Design review of a minibinder against 7,8-dihydroneopterin aldolase

The target was bacterial 7,8-dihydroneopterin aldolase, an enzyme of folate biosynthesis. Its sequence, as modelled, was: MGIIRLNNMNFYGYHGVYEFEKEQGTNFEIDLELFTDLTKSSASDNIEDTINYEDVYELVKKVFGSKSYFLLEKLANSICRSIFKEYKIEKLIIRVRKIDAPIDGKLDSVEIQLSRKKSDYV

The site comprised two stretches of the target chain, with acidic residues flanking a hydrophobic patch. The starting design, a helical minibinder of 67 residues, was: NERERMQRIIEEIVRMAREYLRRNAGSGSDHGKRRQARRLLRFFERRRDNKESPSSRDIRFALRLLQ

Predicted starting complex, target first:
């Protein structure tokens, strides 16, 4: 069993509950951990025996940009759902960070984390 | 009437955002808060210019941020 990590993917987006967020976006950062069996690909050195992380990145980008989400967890859940639909993976961990979240205070970002199994999406 | 009250609220928020940005232009200012103030200024100016009402949620955030 192994893990493929896509670390700190950066996207510009318009997610949030405020109308001004839908008009003036901000940066988002996404971490993704794909729990999958790497035994075959580590032995064969054949790209067909693994999950192509380039294709995963493009899928994340597509879901991220598909619409404006109110909640970070809804965005994150939608990404997980799409990945489970396309790939045989036992478990996903995703972290989504909103940079410059509209809060009167000093912080680097707001982050949510989800841990999901394919069974969560029957 | 409600439209006149809303217009006055929008104008006040625009004024508050401009004043905040003017008073906090120097070094050592809160860059994150300045960025939010600029976002709000652009947003509320657009609502004013288009004669559109912002949501109550946007108004409350602006007032909290800008004093």
């Amino acid at each position: 069993m192994g893990i493929i990590r896509l670390n700190n993917m950066n996207f510009y987006g318009y997610h949030g509950v405020y109308e001004f967020e839908k008009e003036q976006g901000t940066n988002f950062e996404i971490d993704l951990e794909l729990f999958t069996d790497l035994t075959k690909s580590s032995a064969s050195d054949n790209i067909e025996d693994t999950i192509n992380y380039e294709d995963v990145y493009e899928l994340v980008k597509k879901v991220f940009g598909s619409k404006s989400y109110f909640l970070l967890e809804k965005l994150a859940n939608s990404i997980c759902r799409s990945i489970f639909k396309e790939y045989k993976i036992e478990k996903l961990i995703i972290r989504v960070r909103k940079i410059d979240a509209p809060i009167d205070g000093k912080l680097d970002s707001v982050e949510i984390q989800l841990s999901r199994k394919k069974s969560d999406y029957v | 009437n409600e439209r006149e009250r809303m217009q006055r609220i929008i104008e006040e928020i625009v004024r508050m955002a401009r004043e905040y940005l003017r008073r906090n232009a120097g070094s050592g200012s809160d860059h994150g808060k300045r960025r939010q103030a600029r976002r709000l200024l652009r947003f509320f100016e657009r609502r004013r210019d288009n004669k559109e009402s912002p949501s109550s949620r946007d108004i409350r955030f602006a007032l909290r941020l800008l004093q």

Every structure and binding outcome described here was computed, and none was measured.

One target stretch ran from Val17 to Thr26 and included a short helix, and the other was a loop from Asp100 to Lys106. The binder faced them mainly with its second and third helices. Each candidate was made from the best design so far and compared with it, and only replacements in a candidate predicted to be better were carried forward.

Predicted binding to the target was about unchanged with glutamine in place of both Asp30 and Arg42 of the binder. Asp30, in a loop, had only grazed target Lys106, and its replacement found no lasting partner. On the second helix, Arg42 had packed against and hydrogen-bonded to target Gln24, which the shorter glutamine hardly reached. Binder Arg39 shifted a hydrogen bond from the backbone of Gln24 to its side chain, perhaps compensating.

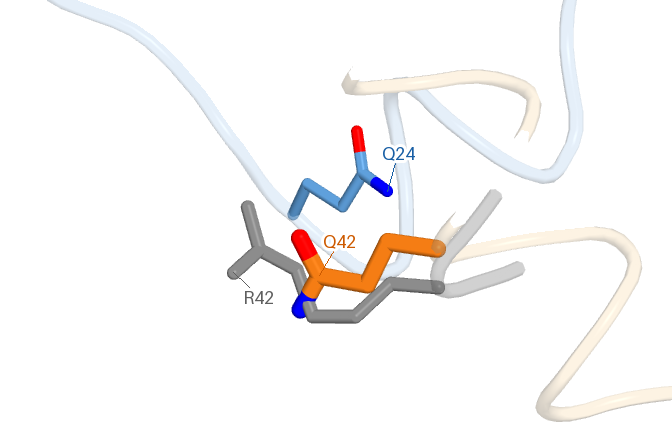
Glutamine (orange) in place of binder Arg42 (gray), beside target Gln24 (blue), in the colours used for all close-ups. Here and below, any dashes link polar atoms that lie close in one sampled model; a bond that most other predictions lack is treated as absent in the text.

Histidine in place of Gly32, together with isoleucine in place of Arg42, was predicted to be beneficial relative to the best design so far. Glycine had made no stable contact from the second helix, whereas histidine lay against target Asp100 and hydrogen-bonded to the backbone of Ala101 and Ile103. Isoleucine kept the packing against target Gln24 without the hydrogen bond. The new hold on the target loop was a plausible cause, but neither replacement was tried alone. Both were carried forward.

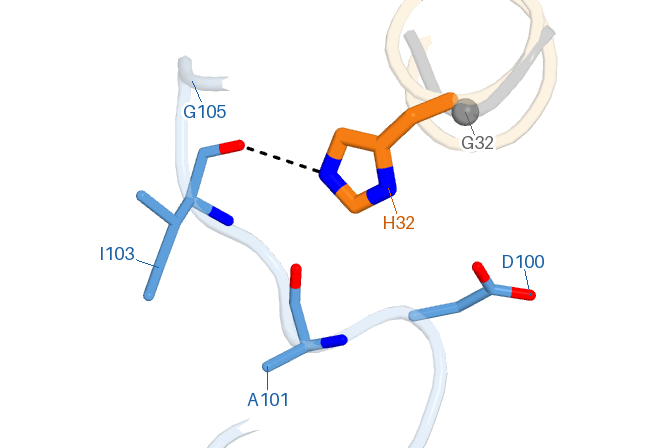
Histidine in place of Gly32, with target Asp100, Ala101, Ile103 and Gly105.

With asparagine in place of Asp58, modelled binding appeared diminished. This third-helix aspartate had touched target Tyr18 and Glu19 and accepted a hydrogen bond from the Glu19 backbone, despite their like charges. Asparagine removed that repulsion and added hydrogen bonds, but lost Tyr18, while binder Arg47 lost its salt bridge to Glu19 and Ser55 its packing there. Those losses may have outweighed the local gain.

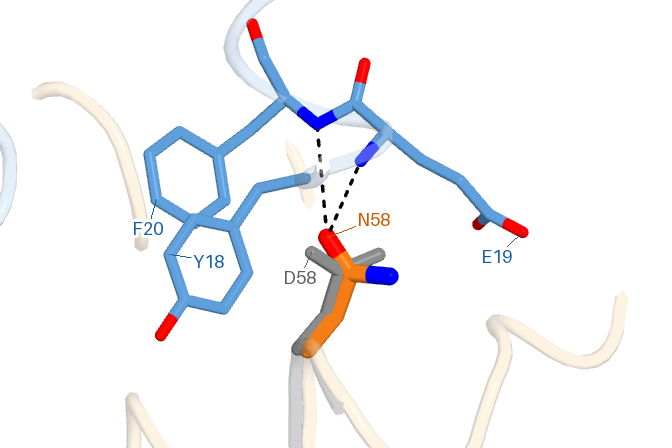
Asparagine in place of Asp58, with target Tyr18, Glu19 and Phe20.

Computed binding was essentially unchanged with lysine in place of Arg35. From the second helix, either side chain rested against target Asp100 and formed a salt bridge with it, suggesting that either positive group could serve. Arginine stayed.

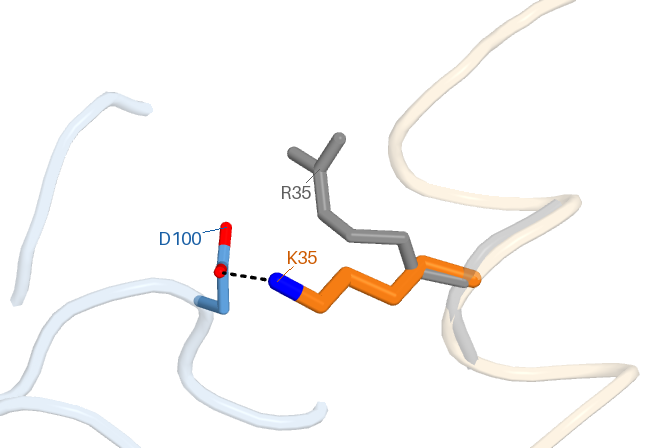
Lysine in place of Arg35, beside target Asp100.

Tyrosine in place of Phe43 was expected to benefit binding. The phenylalanine, on the second helix, had lain across target Glu19, Phe20 and Glu23. Tyrosine preserved that packing and added a hydrogen bond to Glu19, and binder Asp58 gained one to the backbone of target Phe20. A ring tipped with a hydroxyl seemed well suited to a spot where hydrophobic surface met carboxylates. Tyr43 was carried forward.

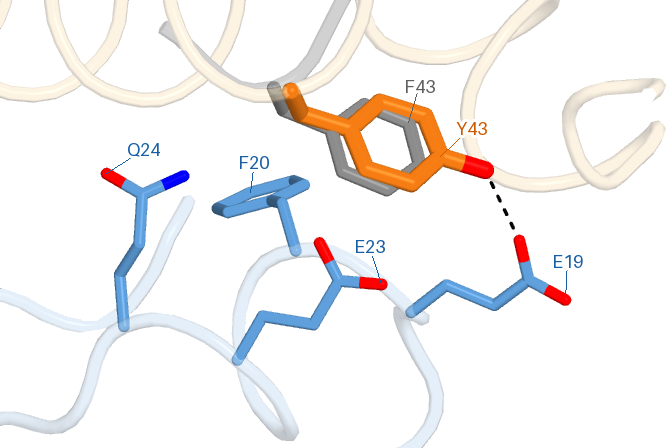
Tyrosine in place of Phe43, with target Glu19, Phe20, Glu23 and Gln24.

With leucine in place of Phe61, predicted binding appeared weaker. From the third helix, the ring had spanned both stretches of the target, touching Tyr18, Phe20, Pro102 and Ile103. Leucine no longer reached Ile103, and binder Leu65 came away from target Asp104. The smaller side chain probably covered this broad patch less fully.

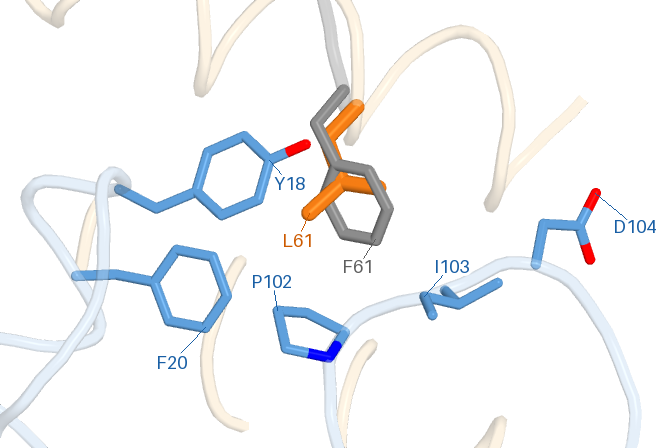
Leucine in place of Phe61, with target Tyr18, Phe20, Pro102, Ile103 and Asp104.

Modelled binding was greatly reduced with tryptophan in place of both His32 and Tyr43. Trp32 gave up the histidine's hydrogen bonds to the target backbone and lay farther along the loop, against Asp104, Gly105 and Lys106. Trp43 kept the tyrosine's packing but hydrogen-bonded to target Glu23 instead of Glu19. Between them, binder Gln36 lost its packing against target Pro102, and Arg39 lost its own against Gln24, although both found new hydrogen bonds. The bulkier rings may have unsettled the second helix, but their separate effects could not be told apart.

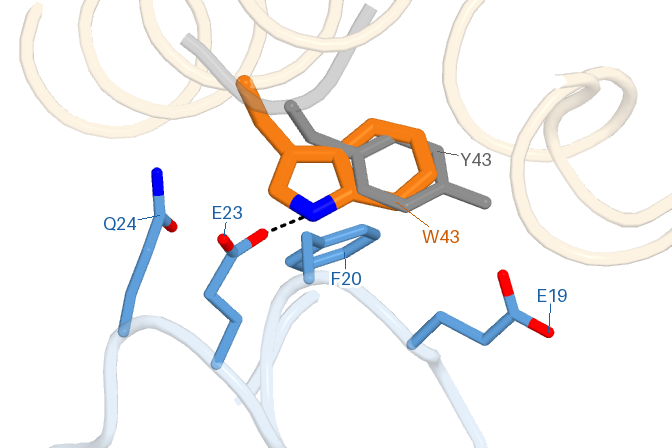
Tryptophan in place of Tyr43, with target Glu19, Phe20, Glu23 and Gln24.

Lysine in place of Arg35, this time in the design carrying Tyr43, was again predicted to be neutral for binding. The packing and salt bridge with target Asp100 survived as before, and arginine was retained.

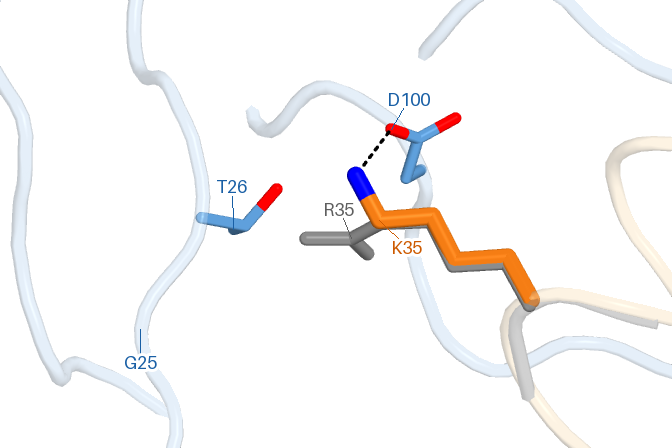
Lysine in place of Arg35, with target Gly25, Thr26 and Asp100.

With arginine in place of Lys33, computed binding appeared unaffected. In the best design so far, this second-helix lysine only brushed target Asp104, and arginine did the same. Exchanging one positive side chain for another presumably mattered little at so light a contact, and lysine stayed.

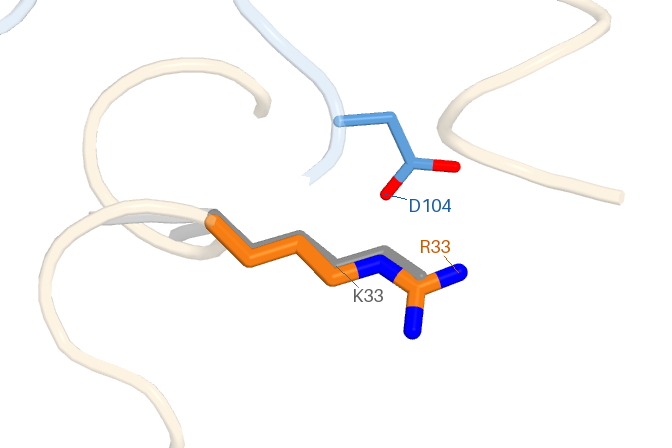
Arginine in place of Lys33, beside target Asp104.

Predicted binding was sharply reduced with asparagine in place of Tyr43. Asparagine still touched target Phe20 and formed a hydrogen bond to Glu23, but it lost the tyrosine's hydrogen bond to Glu19 and its packing against both glutamates. A polar group was apparently no substitute for the ring, which both covered the target's short helix and held the hydroxyl within reach of Glu19.

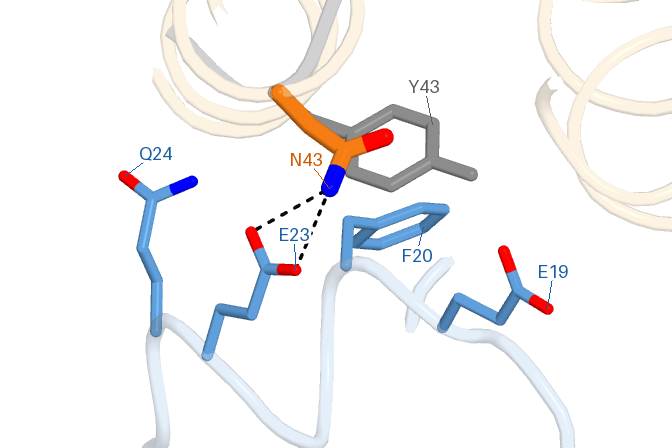
Asparagine in place of Tyr43, with target Glu19, Phe20, Glu23 and Gln24.

Tyrosine in place of Leu40, combined with asparagine in place of Asp58, was expected to be highly detrimental to binding. Leu40, on the second helix, had rested against target Phe20, while Asp58 had hydrogen-bonded to the backbone of Glu19 and Phe20. This candidate could not be placed reliably on the target, so its contacts offered no explanation. Asparagine alone had already been unfavorable in an earlier design, and the larger tyrosine might have added crowding near Phe20, but that remained a guess.

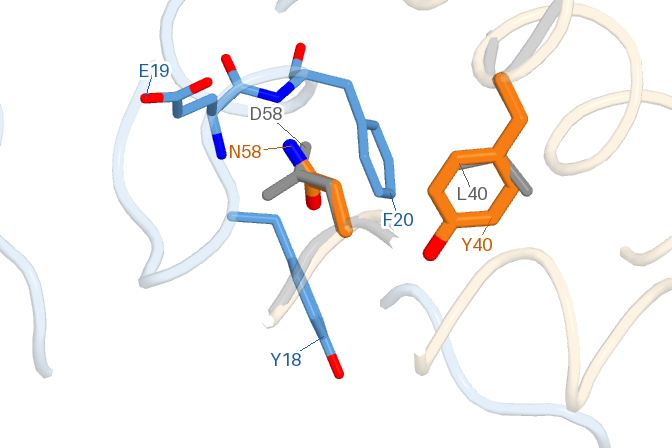
Asparagine in place of Asp58 and tyrosine in place of Leu40, laid onto the earlier design's pose, with target Tyr18, Glu19 and Phe20.

With serine in place of Asn1, modelled binding appeared unaffected. This position lay in a loop at the very start of the binder, and neither side chain made lasting contact with the target. The replacement was not kept.

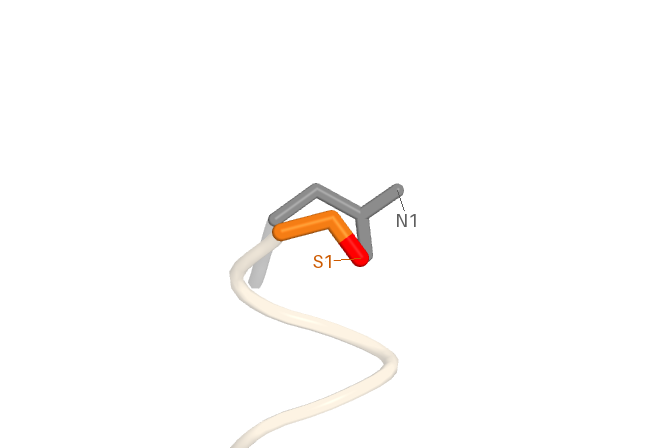
Serine in place of Asn1, with no target residue near enough to be drawn.

Computed binding fell steeply with valine in place of Arg35 and glutamate in place of Arg39. Valine lost the salt bridge to target Asp100 and scarcely reached that residue. One turn along the second helix, glutamate kept the packing against target Gln24 and the hydrogen bond made by its own backbone, but lost the arginine's contact with Phe20 and its bond to the Gln24 backbone. Removing two positive charges and adding a negative one probably suited this acidic site poorly, though neither replacement could be blamed alone.

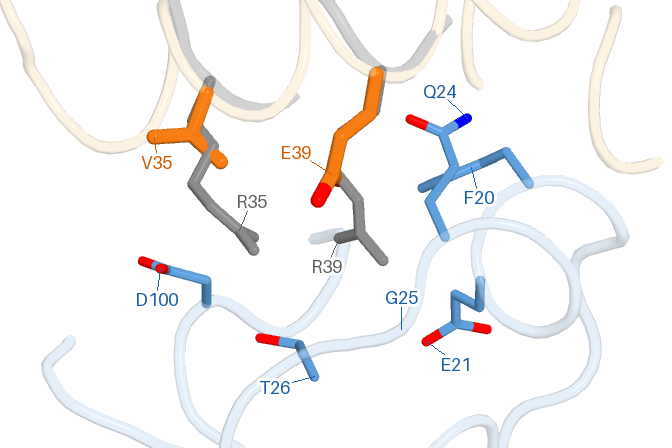
Glutamate in place of Arg39 and valine in place of Arg35, with target Phe20, Glu21, Gln24, Gly25, Thr26 and Asp100.

Leucine in place of Gln36 was predicted to be beneficial relative to the best design so far. The glutamine, on the second helix, had touched target Pro102 and hydrogen-bonded to the backbone of Asp100. Leucine gave up that bond but packed against both Phe20 and Pro102, which suggested that a nonpolar side chain better suited the patch between the two stretches. Nearby, binder Lys33 settled against target Asp104, and Arg39 traded its bond to the Gln24 backbone for bonds to the Gln24 side chain and the Gly25 backbone. The gain came even though binder Ile42 left Gln24 and Phe61 left Ile103. Leu36 was carried forward.

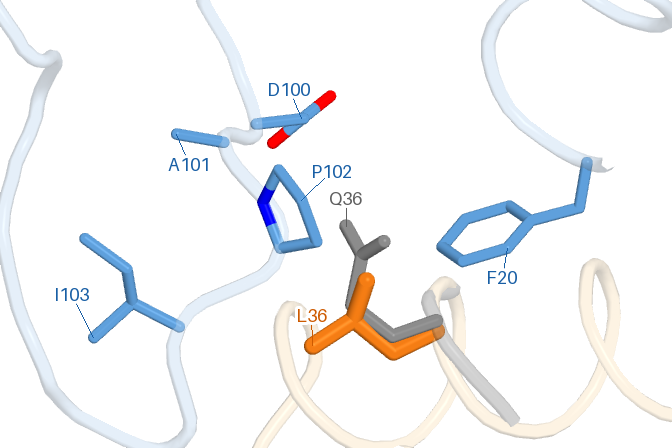
Leucine in place of Gln36, with target Phe20, Asp100, Ala101, Pro102 and Ile103.

With leucine in place of Arg39, predicted binding appeared greatly diminished. Leucine still lay against target Phe20 and Gln24, but every hydrogen bond from this position to Gln24 and Gly25 was gone. Binder Lys33 also lost its packing and salt bridge with target Asp104, while Ile42 regained contact with Gln24. Packing alone seemed insufficient here without arginine's charged, hydrogen-bonding tip.

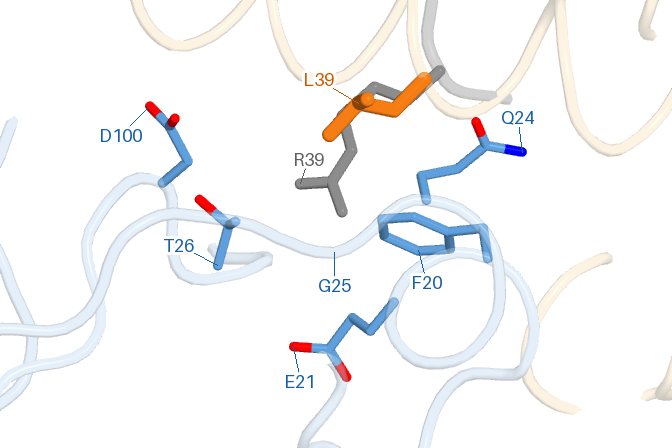
Leucine in place of Arg39, with target Phe20, Glu21, Gln24, Gly25, Thr26 and Asp100.

Modelled binding was reduced with aspartate in place of His32. Aspartate formed a salt bridge with target Lys106, but it lost the hydrogen bonds to the backbone of Ala101 and Ile103 and brought a negative charge close to Asp100. The new bridge apparently did not repay those costs.

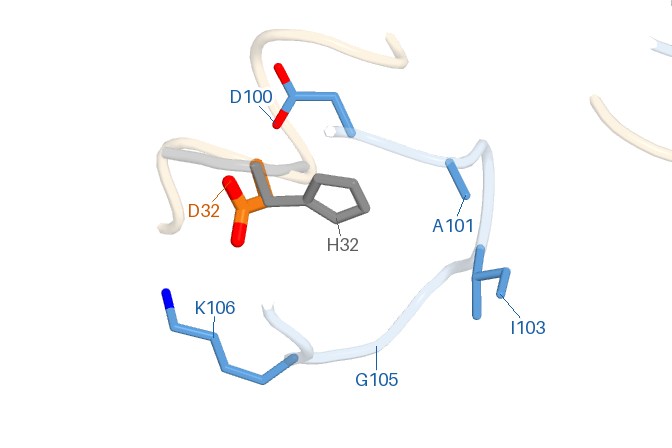
Aspartate in place of His32, with target Asp100, Ala101, Ile103, Gly105 and Lys106.

Asparagine in place of Arg39 was expected to be detrimental to binding. It retained the packing against target Phe20 and Gln24, and its backbone still hydrogen-bonded to Gln24, but the arginine side chain's bonds to Gln24 and Gly25 were lost. The setback was smaller than with leucine, perhaps because that backbone bond survived and binder Lys33 kept its hold on target Asp104.

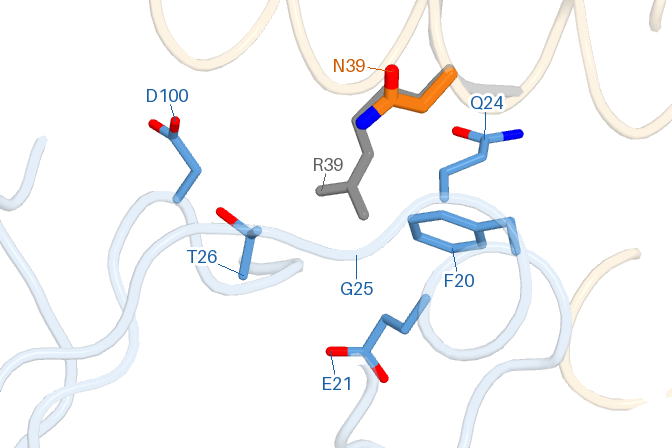
Asparagine in place of Arg39, with target Phe20, Glu21, Gln24, Gly25, Thr26 and Asp100.

With valine in place of Phe61, computed binding appeared diminished. The ring had covered target Tyr18, Phe20 and Pro102, whereas valine reached only Tyr18. Binder Arg39 also slipped back to bonding with the backbone of target Gln24 and let go of Gly25. As with leucine at this position, a smaller aliphatic side chain seemed unable to stand in for the broad aromatic face.

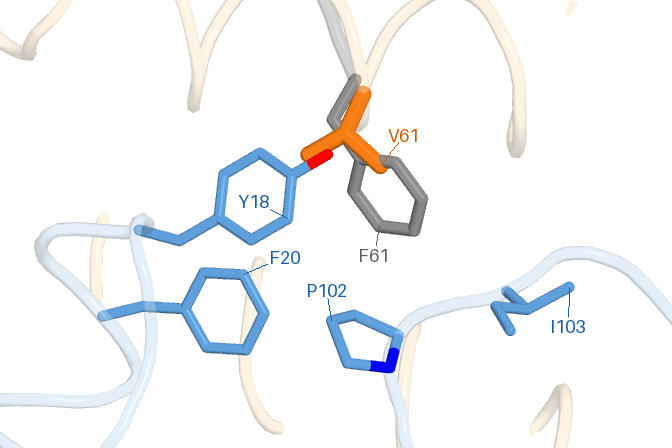
Valine in place of Phe61, with target Tyr18, Phe20, Pro102 and Ile103.

The best design overall carried histidine in place of Gly32, leucine in place of Gln36, isoleucine in place of Arg42 and tyrosine in place of Phe43. It was predicted to bind far better than the starting design, and its interface was modelled with confidence. Its sequence was: NERERMQRIIEEIVRMAREYLRRNAGSGSDHHKRRLARRLLIYFERRRDNKESPSSRDIRFALRLLQ

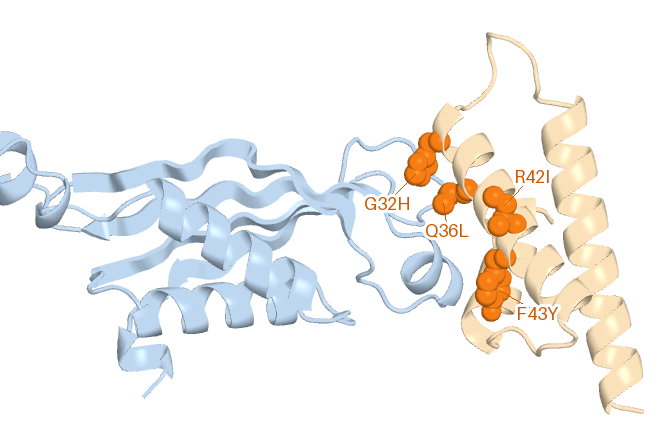
The whole final complex, with the target in pale blue, the binder in pale orange and the side chains that differ from the start as orange spheres.

Taken together, the predictions favored a binder that covered target Phe20 and Pro102 with nonpolar side chains and surrounded them with hydrogen bonds and positive charge. Binder Leu36, Leu40 and Phe61 formed that centre. Around it, the predictions preferred histidine at binder position 32 to hold the backbone of the target loop, arginine at 39 to reach target Gln24 and Gly25, tyrosine at 43 to lie across the short helix and bond to Glu19, and aspartate at 58 against the backbone of Glu19 and Phe20. Either arginine or lysine served at 33 and 35, opposite target Asp104 and Asp100. Binder Arg46 and Arg47 formed salt bridges with the target glutamates but were never varied, and position 42 did not appear to need its arginine.

The predictions argued against smaller side chains at binder positions 39, 43 and 61, against a negative charge at 32, and against neutralizing Asp58 merely because it sat near a like charge. They also strongly disfavored three pairs, each judged only as a whole: tryptophans at 32 and 43, tyrosine at 40 with asparagine at 58, and valine at 35 with glutamate at 39.